# Fitting a minibinder to the beta domain of ribosomal protein bL25

The starting design is a helical minibinder of 87 residues, set against a bL25 beta domain-containing protein from a Verrucomicrobiota bacterium.

Target sequence: MDEMIQAEVPLEPTGTAVGVKTFGGLLEQSLRTLAIECLPRDLPDRITVDISQLNIGDSIHVRDIQFPPGVTPRVQPDLTAFSLLAPVVEEEPAVVEAEAAAAGPEVITEKKEEGEAPAPAAKEKATKEKEQKK

Starting design: SRRRRMARMLRILYDNAMLALRELGLEREARELDRAYDEVERAGAEDEEVNERFIRIFFRFMALVARNPEWREFARRLRRVYEAARQ

Predicted complex (target, then binder):
Amino acid sequence: MDEMIQAEVPLEPTGTAVGVKTFGGLLEQSLRTLAIECLPRDLPDRITVDISQLNIGDSIHVRDIQFPPGVTPRVQPDLTAFSLLAPVVEEEPAVVEAEAAAAGPEVITEKKEEGEAPAPAAKEKATKEKEQKK
Amino acid sequence: SRRRRMARMLRILYDNAMLALRELGLEREARELDRAYDEVERAGAEDEEVNERFIRIFFRFMALVARNPEWREFARRLRRVYEAARQ
Repeated sequence: MDEMIQAEVPLEPTGTAVGVKTFGGLLEQSLRTLAIECLPRDLPDRITVDISQLNIGDSIHVRDIQFPPGVTPRVQPDLTAFSLLAPVVEEEPAVVEAEAAAAGPEVITEKKEEGEAPAPAAKEKATKEKEQKK
Repeated sequence: SRRRRMARMLRILYDNAMLALRELGLEREARELDRAYDEVERAGAEDEEVNERFIRIFFRFMALVARNPEWREFARRLRRVYEAARQ
């Protein structure tokens, strides 16, 4: 009597995502391994997922993965395995940094909110000292 | 949180660097980067020394990738991802 077993196997992307190379998207692999159920003889070493057709804004969910015969995922089919993200926008990190600084204690003055951006000039002089230390 | 943002950034850098390294046939480099990222994952991206080691290796390999003109903008984008997450 053959009994199904449970295993976790790696997910590996395959193919060339034109959206990454040509159109500037960023691949994000949200699931590194996938819990599966199969007979012992059907256990794959890995599950490959073709990402060549991904475009920016697209996602591959577990239900979209082509599994080998006899292999069934044990996770929610709606889970995202791969996403192709839009190119990074520099503005977002600066806003987050300012927000975190504003959450600090009362010791922050309202004036320092405006001044946070310009401080770096002094640091360049310290960099020059490090050159001779080589 | 800052820690979750750092962990996501490291994952994105790794995912995209591995695509480039594999496509260019740089398998030795891909294995080294993978080993460095395994350490990051095992520490939950909370070990600053491990993270910095991964980042050094990452940038070394992106310099190799950028030698190919068609991958130069790709490498620059990943640098921007890193810099954005640090702010």

The binder's helix 1 lies along the target strand running from L26 to Q29. Binder N16 and D15 hydrogen-bond to its backbone, and R8 and R11 form salt bridges with its E28. Helix 2 meets target R32, while helix 4 and the loop before it cover target V20, K21 and G24.

All structures and binding effects described here are computed, and none is measured. Mutations are always in the binder, and each mutant is compared with the parent sequence, the best design up to that point.

## The central strand and its flanks

Binder E27, in helix 2, makes no lasting contact with the target. Does E27Y undermine what the parent sequence already does well?

No, it keeps pace in the prediction, and the parent sequence stays. Tyrosine makes no lasting contact either, which probably explains the indifference.

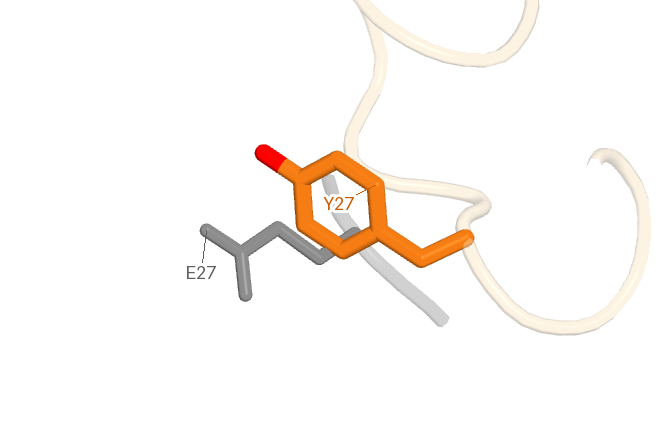
E27Y, with no target residue near enough to draw; close-ups show the old side chain in gray, the new in orange and target residues in blue. Each close-up shows one of several predicted models, with close polar atoms joined by dashes; the text counts only contacts that most of the models share.

Binder R8 pairs with target E28, I12 rests on target L26 and E28, and E70 pairs with target K21. Could R8Y+I12L+E70Q boost affinity?

No, predicted binding falls, and the mutant is dropped. Y8 only grazes target E28 and L85, L12 keeps E28 but leaves L26, and Q70 offers K21 a neutral hydrogen bond. Lost charge pairing is a plausible cause, though the mutations cannot be judged separately.

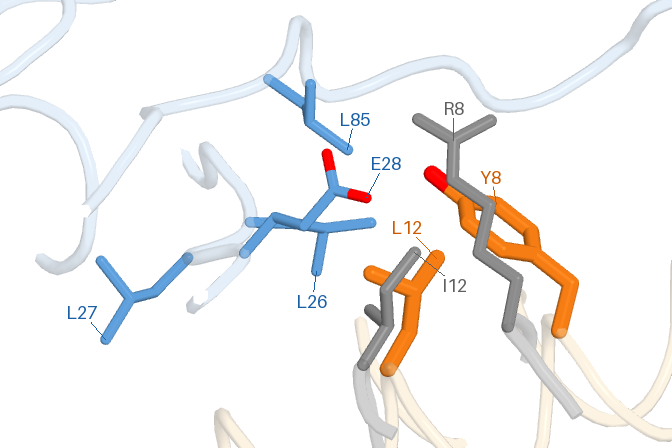
I12L and R8Y beside target L26, L27, E28 and L85.

Binder Y14, in helix 1, lies against target R32. What is the expected effect of Y14W on binding?

It is expected to diminish binding and is not kept. Tryptophan still lies against R32, as aromatic rings often do with arginine, but the binder shifts. The contacts do not explain the decline.

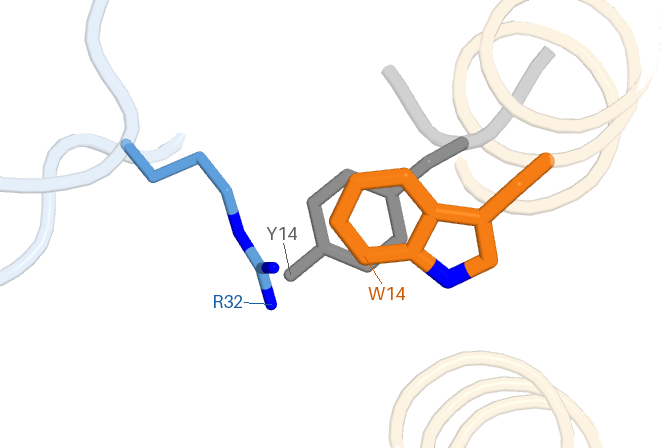
Y14W beside target R32.

Binder I12 touches target L26 and E28, E41 forms a salt bridge with target R32, and R86 has no steady partner. Claim: I12F+E41N+R86Q binds better than the parent sequence. Agree or disagree?

Disagree; it is predicted to bind far worse and is discarded. No reliable bound arrangement emerges, so there are no new contacts to read. Crowding by phenylalanine or loss of the salt bridge could be responsible.

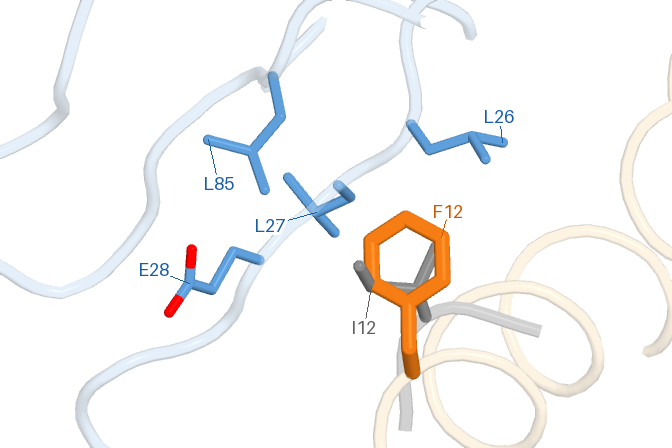
I12F with target L26, L27, E28 and L85.

## Around target V20 and K21

Binder F74, in helix 4, rests on target V20. Does F74L undermine the existing interface?

No, it builds on it: predicted binding improves, and this mutant becomes the parent sequence. Leucine still covers V20, although binder V81 loses touch with target L26. The smaller, aliphatic side chain may fit the valine more comfortably, but no added contact accounts for the gain.

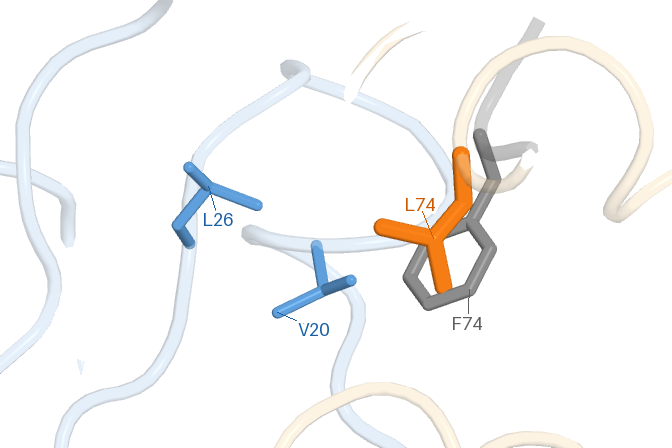
F74L beside target V20 and L26.

Binder L19 nestles against target P13, L27 and I51, E70 pairs with target K21, and R77 touches target G24 and hydrogen-bonds to its backbone. Could L19F+E70L+R77L boost affinity?

No, predicted binding drops sharply, and the mutant is set aside. F19 adds target T14, L70 scarcely reaches K21, and L77 moves to target L26 and P87. The binder shifts, and although R11 and R22 find new contacts, R11 loses its salt bridge to target E28 and E23 its bridge to K21. The added hydrophobic contact apparently cannot replace these polar interactions.

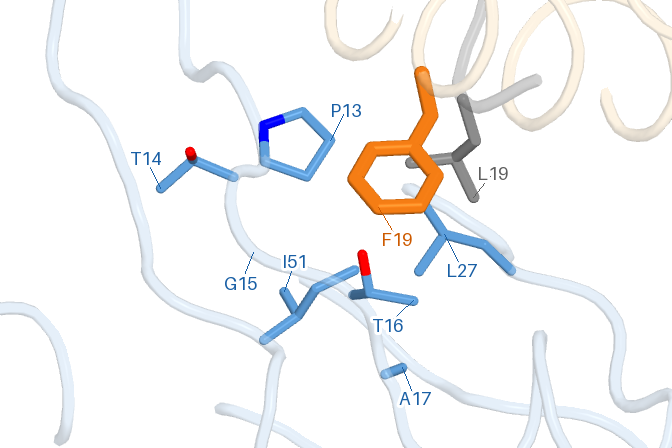
L19F among target residues including P13, T14, L27 and I51.

## From target L26 to R32

Binder D15 touches target Q29 and hydrogen-bonds to its backbone, while E27 and F61, the latter in helix 3, have no steady target contact. What should D15S+E27Y+F61V do to binding?

It is expected to enhance binding, and all three mutations enter the parent sequence. S15 keeps the hydrogen bond and sits against target L27 and E28. Binder R11 now lies against target E28, I12 reaches L85, and L19 trades L27 for A17. A small, neutral residue may settle closer to the strand than aspartate can beside the acidic E28, though F61V could also contribute.

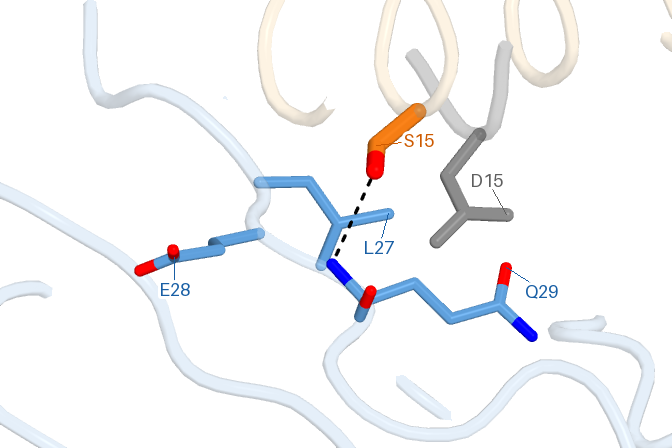
D15S beside target L27, E28 and Q29.

In this parent sequence, binder D38 in helix 2 forms a salt bridge with target R32. Claim: D38E makes a better binder. Agree or disagree?

Disagree; the prediction is about equal, so D38 stays. Glutamate keeps the bridge and lies along R32, while binder Y14 loses a hydrogen bond to that arginine. Either acid seems to fit.

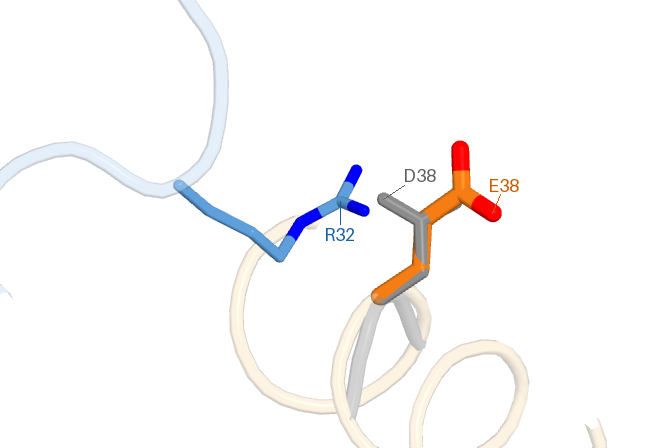
D38E beside target R32, with the old binder laid onto the new pose.

Binder S15 sits against target L27 and E28 and bonds to the Q29 backbone, whereas A17 and V61 have no lasting target contact. Does S15D+A17G+V61F undermine the interface?

Yes, severely in the prediction, and it is not retained. D15 keeps the hydrogen bond but touches E28 and Q29, leaving L27. G17 and F61 stay clear of the target. The acid's return may hurt, but glycine can also destabilize a helix, so the blame cannot be assigned.

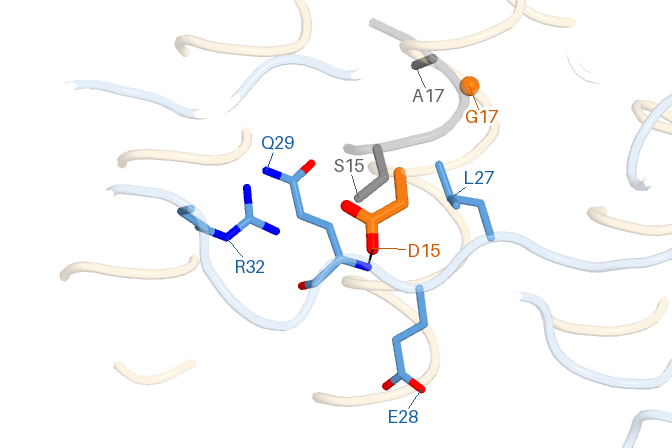
S15D and A17G with target L27, E28, Q29 and R32.

Binder L78, in helix 4, only brushes target L26. Could L78R boost affinity?

No, it is predicted to reduce binding greatly, and leucine stays. Arginine lies against L26 and hydrogen-bonds to the target G25 backbone. Binder I12 gains target E28, while L19 loses A17. Placing a charge in these hydrophobic surroundings probably costs more than the new bond repays.

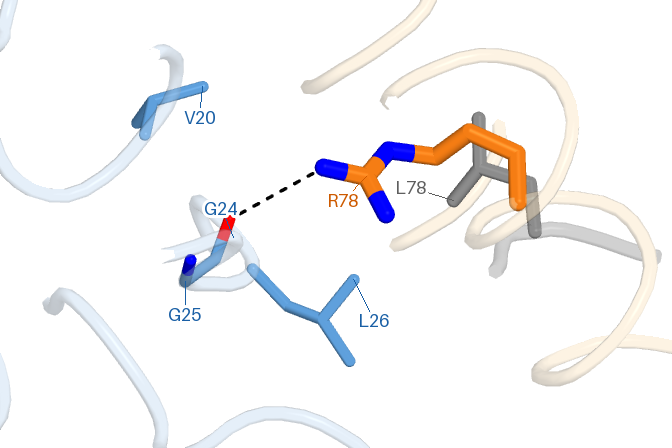
L78R beside target V20, G24, G25 and L26.

Binder D38 still pairs with target R32. What is the expected effect of D38S?

Essentially none is expected, and the parent sequence stands. Serine hardly reaches R32, and binder I12 gains contact with target E28. Together with D38E, this suggests that the bridge is dispensable, perhaps because binder D34 also pairs with R32.

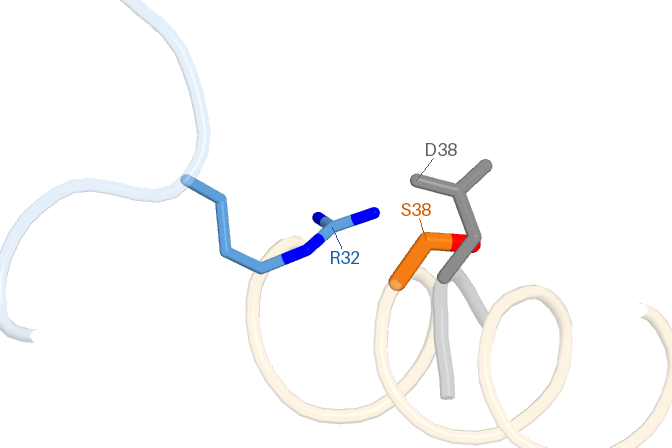
D38S beside target R32.

Binder S15 contacts target L27, E28 and the Q29 backbone. Claim: S15T binds better than the parent sequence. Agree or disagree?

Disagree; it is predicted to bind worse, so serine remains. Threonine keeps those contacts and also presses on Q29, but the binder shifts, with I12 now touching target E28. Even an extra methyl group may be too much this close to the strand.

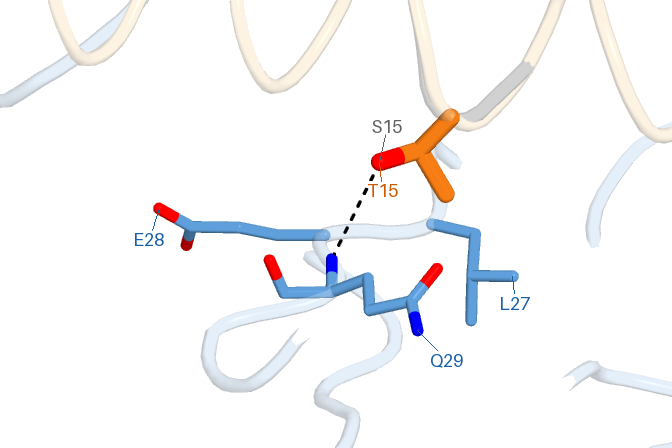
S15T beside target L27, E28 and Q29, with the old binder laid onto the new pose.

Does S15E, replacing the same serine against target L27, E28 and Q29, undermine the interface?

Yes, it is predicted to bind far worse and is dropped. E15 keeps the backbone bond but leaves L27, and the binder shifts. Binder I12 loses target L26 and L85, and Y14 loses its hydrogen bond to R32, although R11 bonds to the Q29 backbone and L19 regains L27. The results at position 15 suggest that both bulk and negative charge are unwelcome beside target E28.

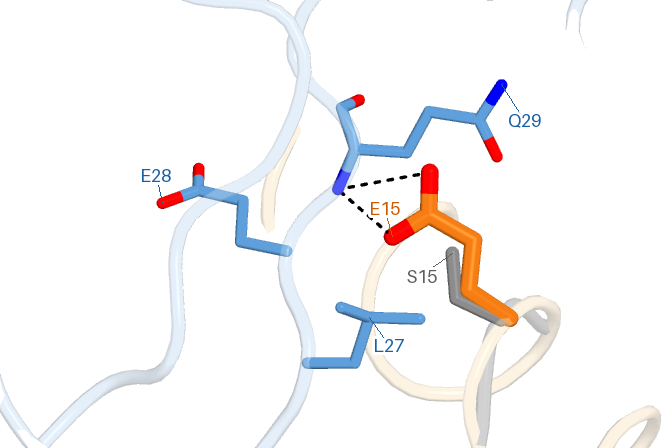
S15E beside target L27, E28 and Q29, with the old binder laid onto the new pose.

## Helix 1 and the charged rim

Binder E23 and D34 form salt bridges with target K21 and R32, respectively, and W71 lies against K21. Could E23Q+D34W+W71Y boost affinity?

No, the model points to weaker binding, and the mutant is not kept. Q23 bonds to the target G15 backbone, W34 rests on R32, and Y71 has no lasting contact. As the binder shifts, Y14 loses its hydrogen bond to R32 and L19 leaves target A17 and V20. Weaker anchoring at both basic residues is a likely cause.

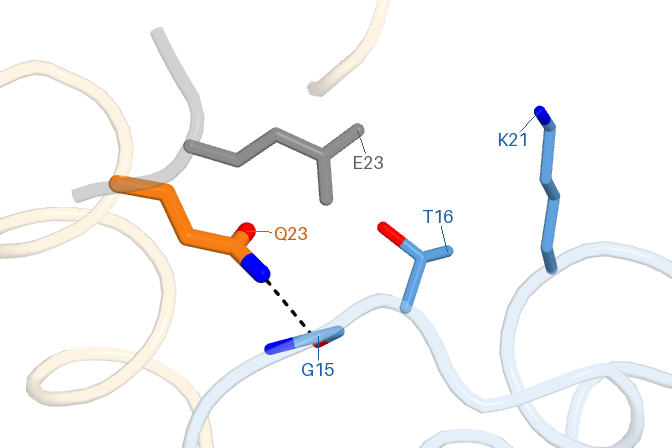
E23Q beside target G15, T16 and K21.

Binder I12 rests on target L26 and L85, R22 lies along and pairs with target E12, and E70 does the same with target K21. What should I12V+R22K+E70L do to binding?

It is expected to diminish binding, leaving the parent sequence unchanged. V12 reaches only L26, K22 keeps the salt bridge without the packing, and L70 has no steady partner. Each mutation gives up some contact, and any could contribute.

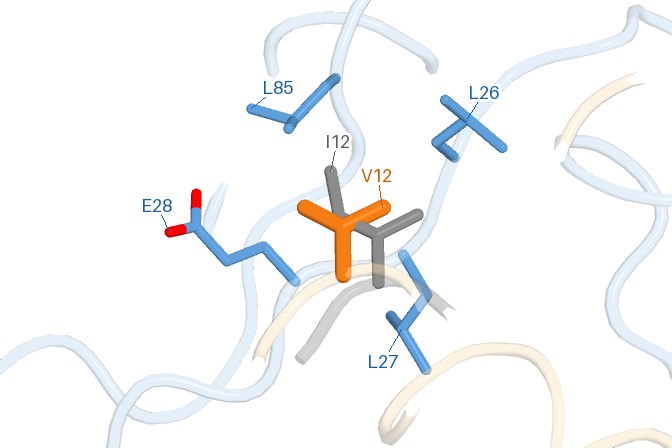
I12V beside target L26, L27, E28 and L85.

Binder Y14 lies against target R32 and hydrogen-bonds to it, while A7 in helix 1 and E46 in a loop have no steady target contact. Claim: A7E+Y14W+E46S is a better binder. Agree or disagree?

Agree; it is predicted to bind better, and all three mutations are kept. The binder shifts, W14 spans target Q29 and R32, and binder D38 now also lies against R32. E7 and S46 make no lasting contact. Y14W alone fared worse in the starting design, so the gain may depend on the intervening changes, such as neighboring S15, or on its companion mutations.

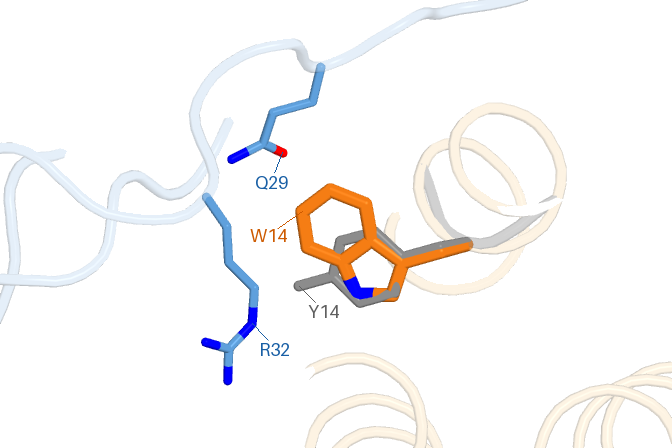
Y14W beside target Q29 and R32, with the old binder laid onto the new pose.

## What this target wants

The best design overall carries A7E+Y14W+D15S+E27Y+E46S+F61V+F74L. It is predicted to bind far better than the start, with a confidently modelled interface.

Final design: SRRRRMERMLRILWSNAMLALRELGLYREARELDRAYDEVERAGASDEEVNERFIRIFFRVMALVARNPEWRELARRLRRVYEAARQ

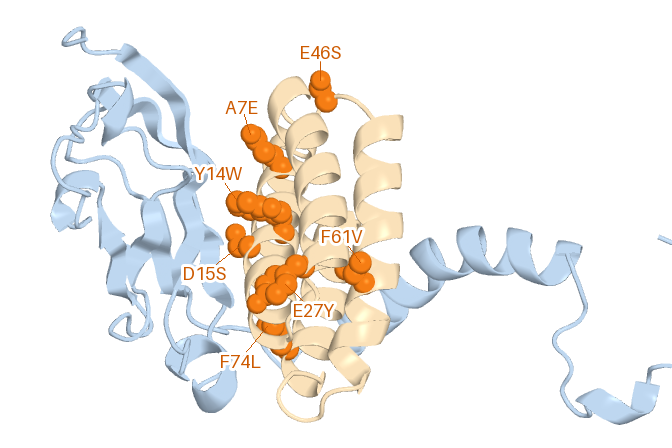
The final complex, with the target in pale blue, the binder in pale orange and side chains that differ from the start as orange spheres.

The predictions favor a helix seated closely on the target's L26–Q29 strand. Its backbone bonds come from a small, neutral serine at binder position 15 and from N16, which is never varied. Binder I12 covers target L26 and L85, L19 covers A17, V20 and I51, and leucine is preferred to phenylalanine at position 74, against V20.

Around this core, the predictions favor complementary charges: binder R8 and R11 for target E28, R22 for E12, E23 and E70 for K21, and D34 for R32. Support for these pairs comes from the modelled contacts and combined mutations, so their individual worth is uncertain. Binder position 14 offers R32 an aromatic ring, with tryptophan favored only in context, while positions 27 and 38 tolerate the changes tried.

The predictions argue against larger or acidic residues at binder position 15, arginine at 78, and giving up several salt bridges at once.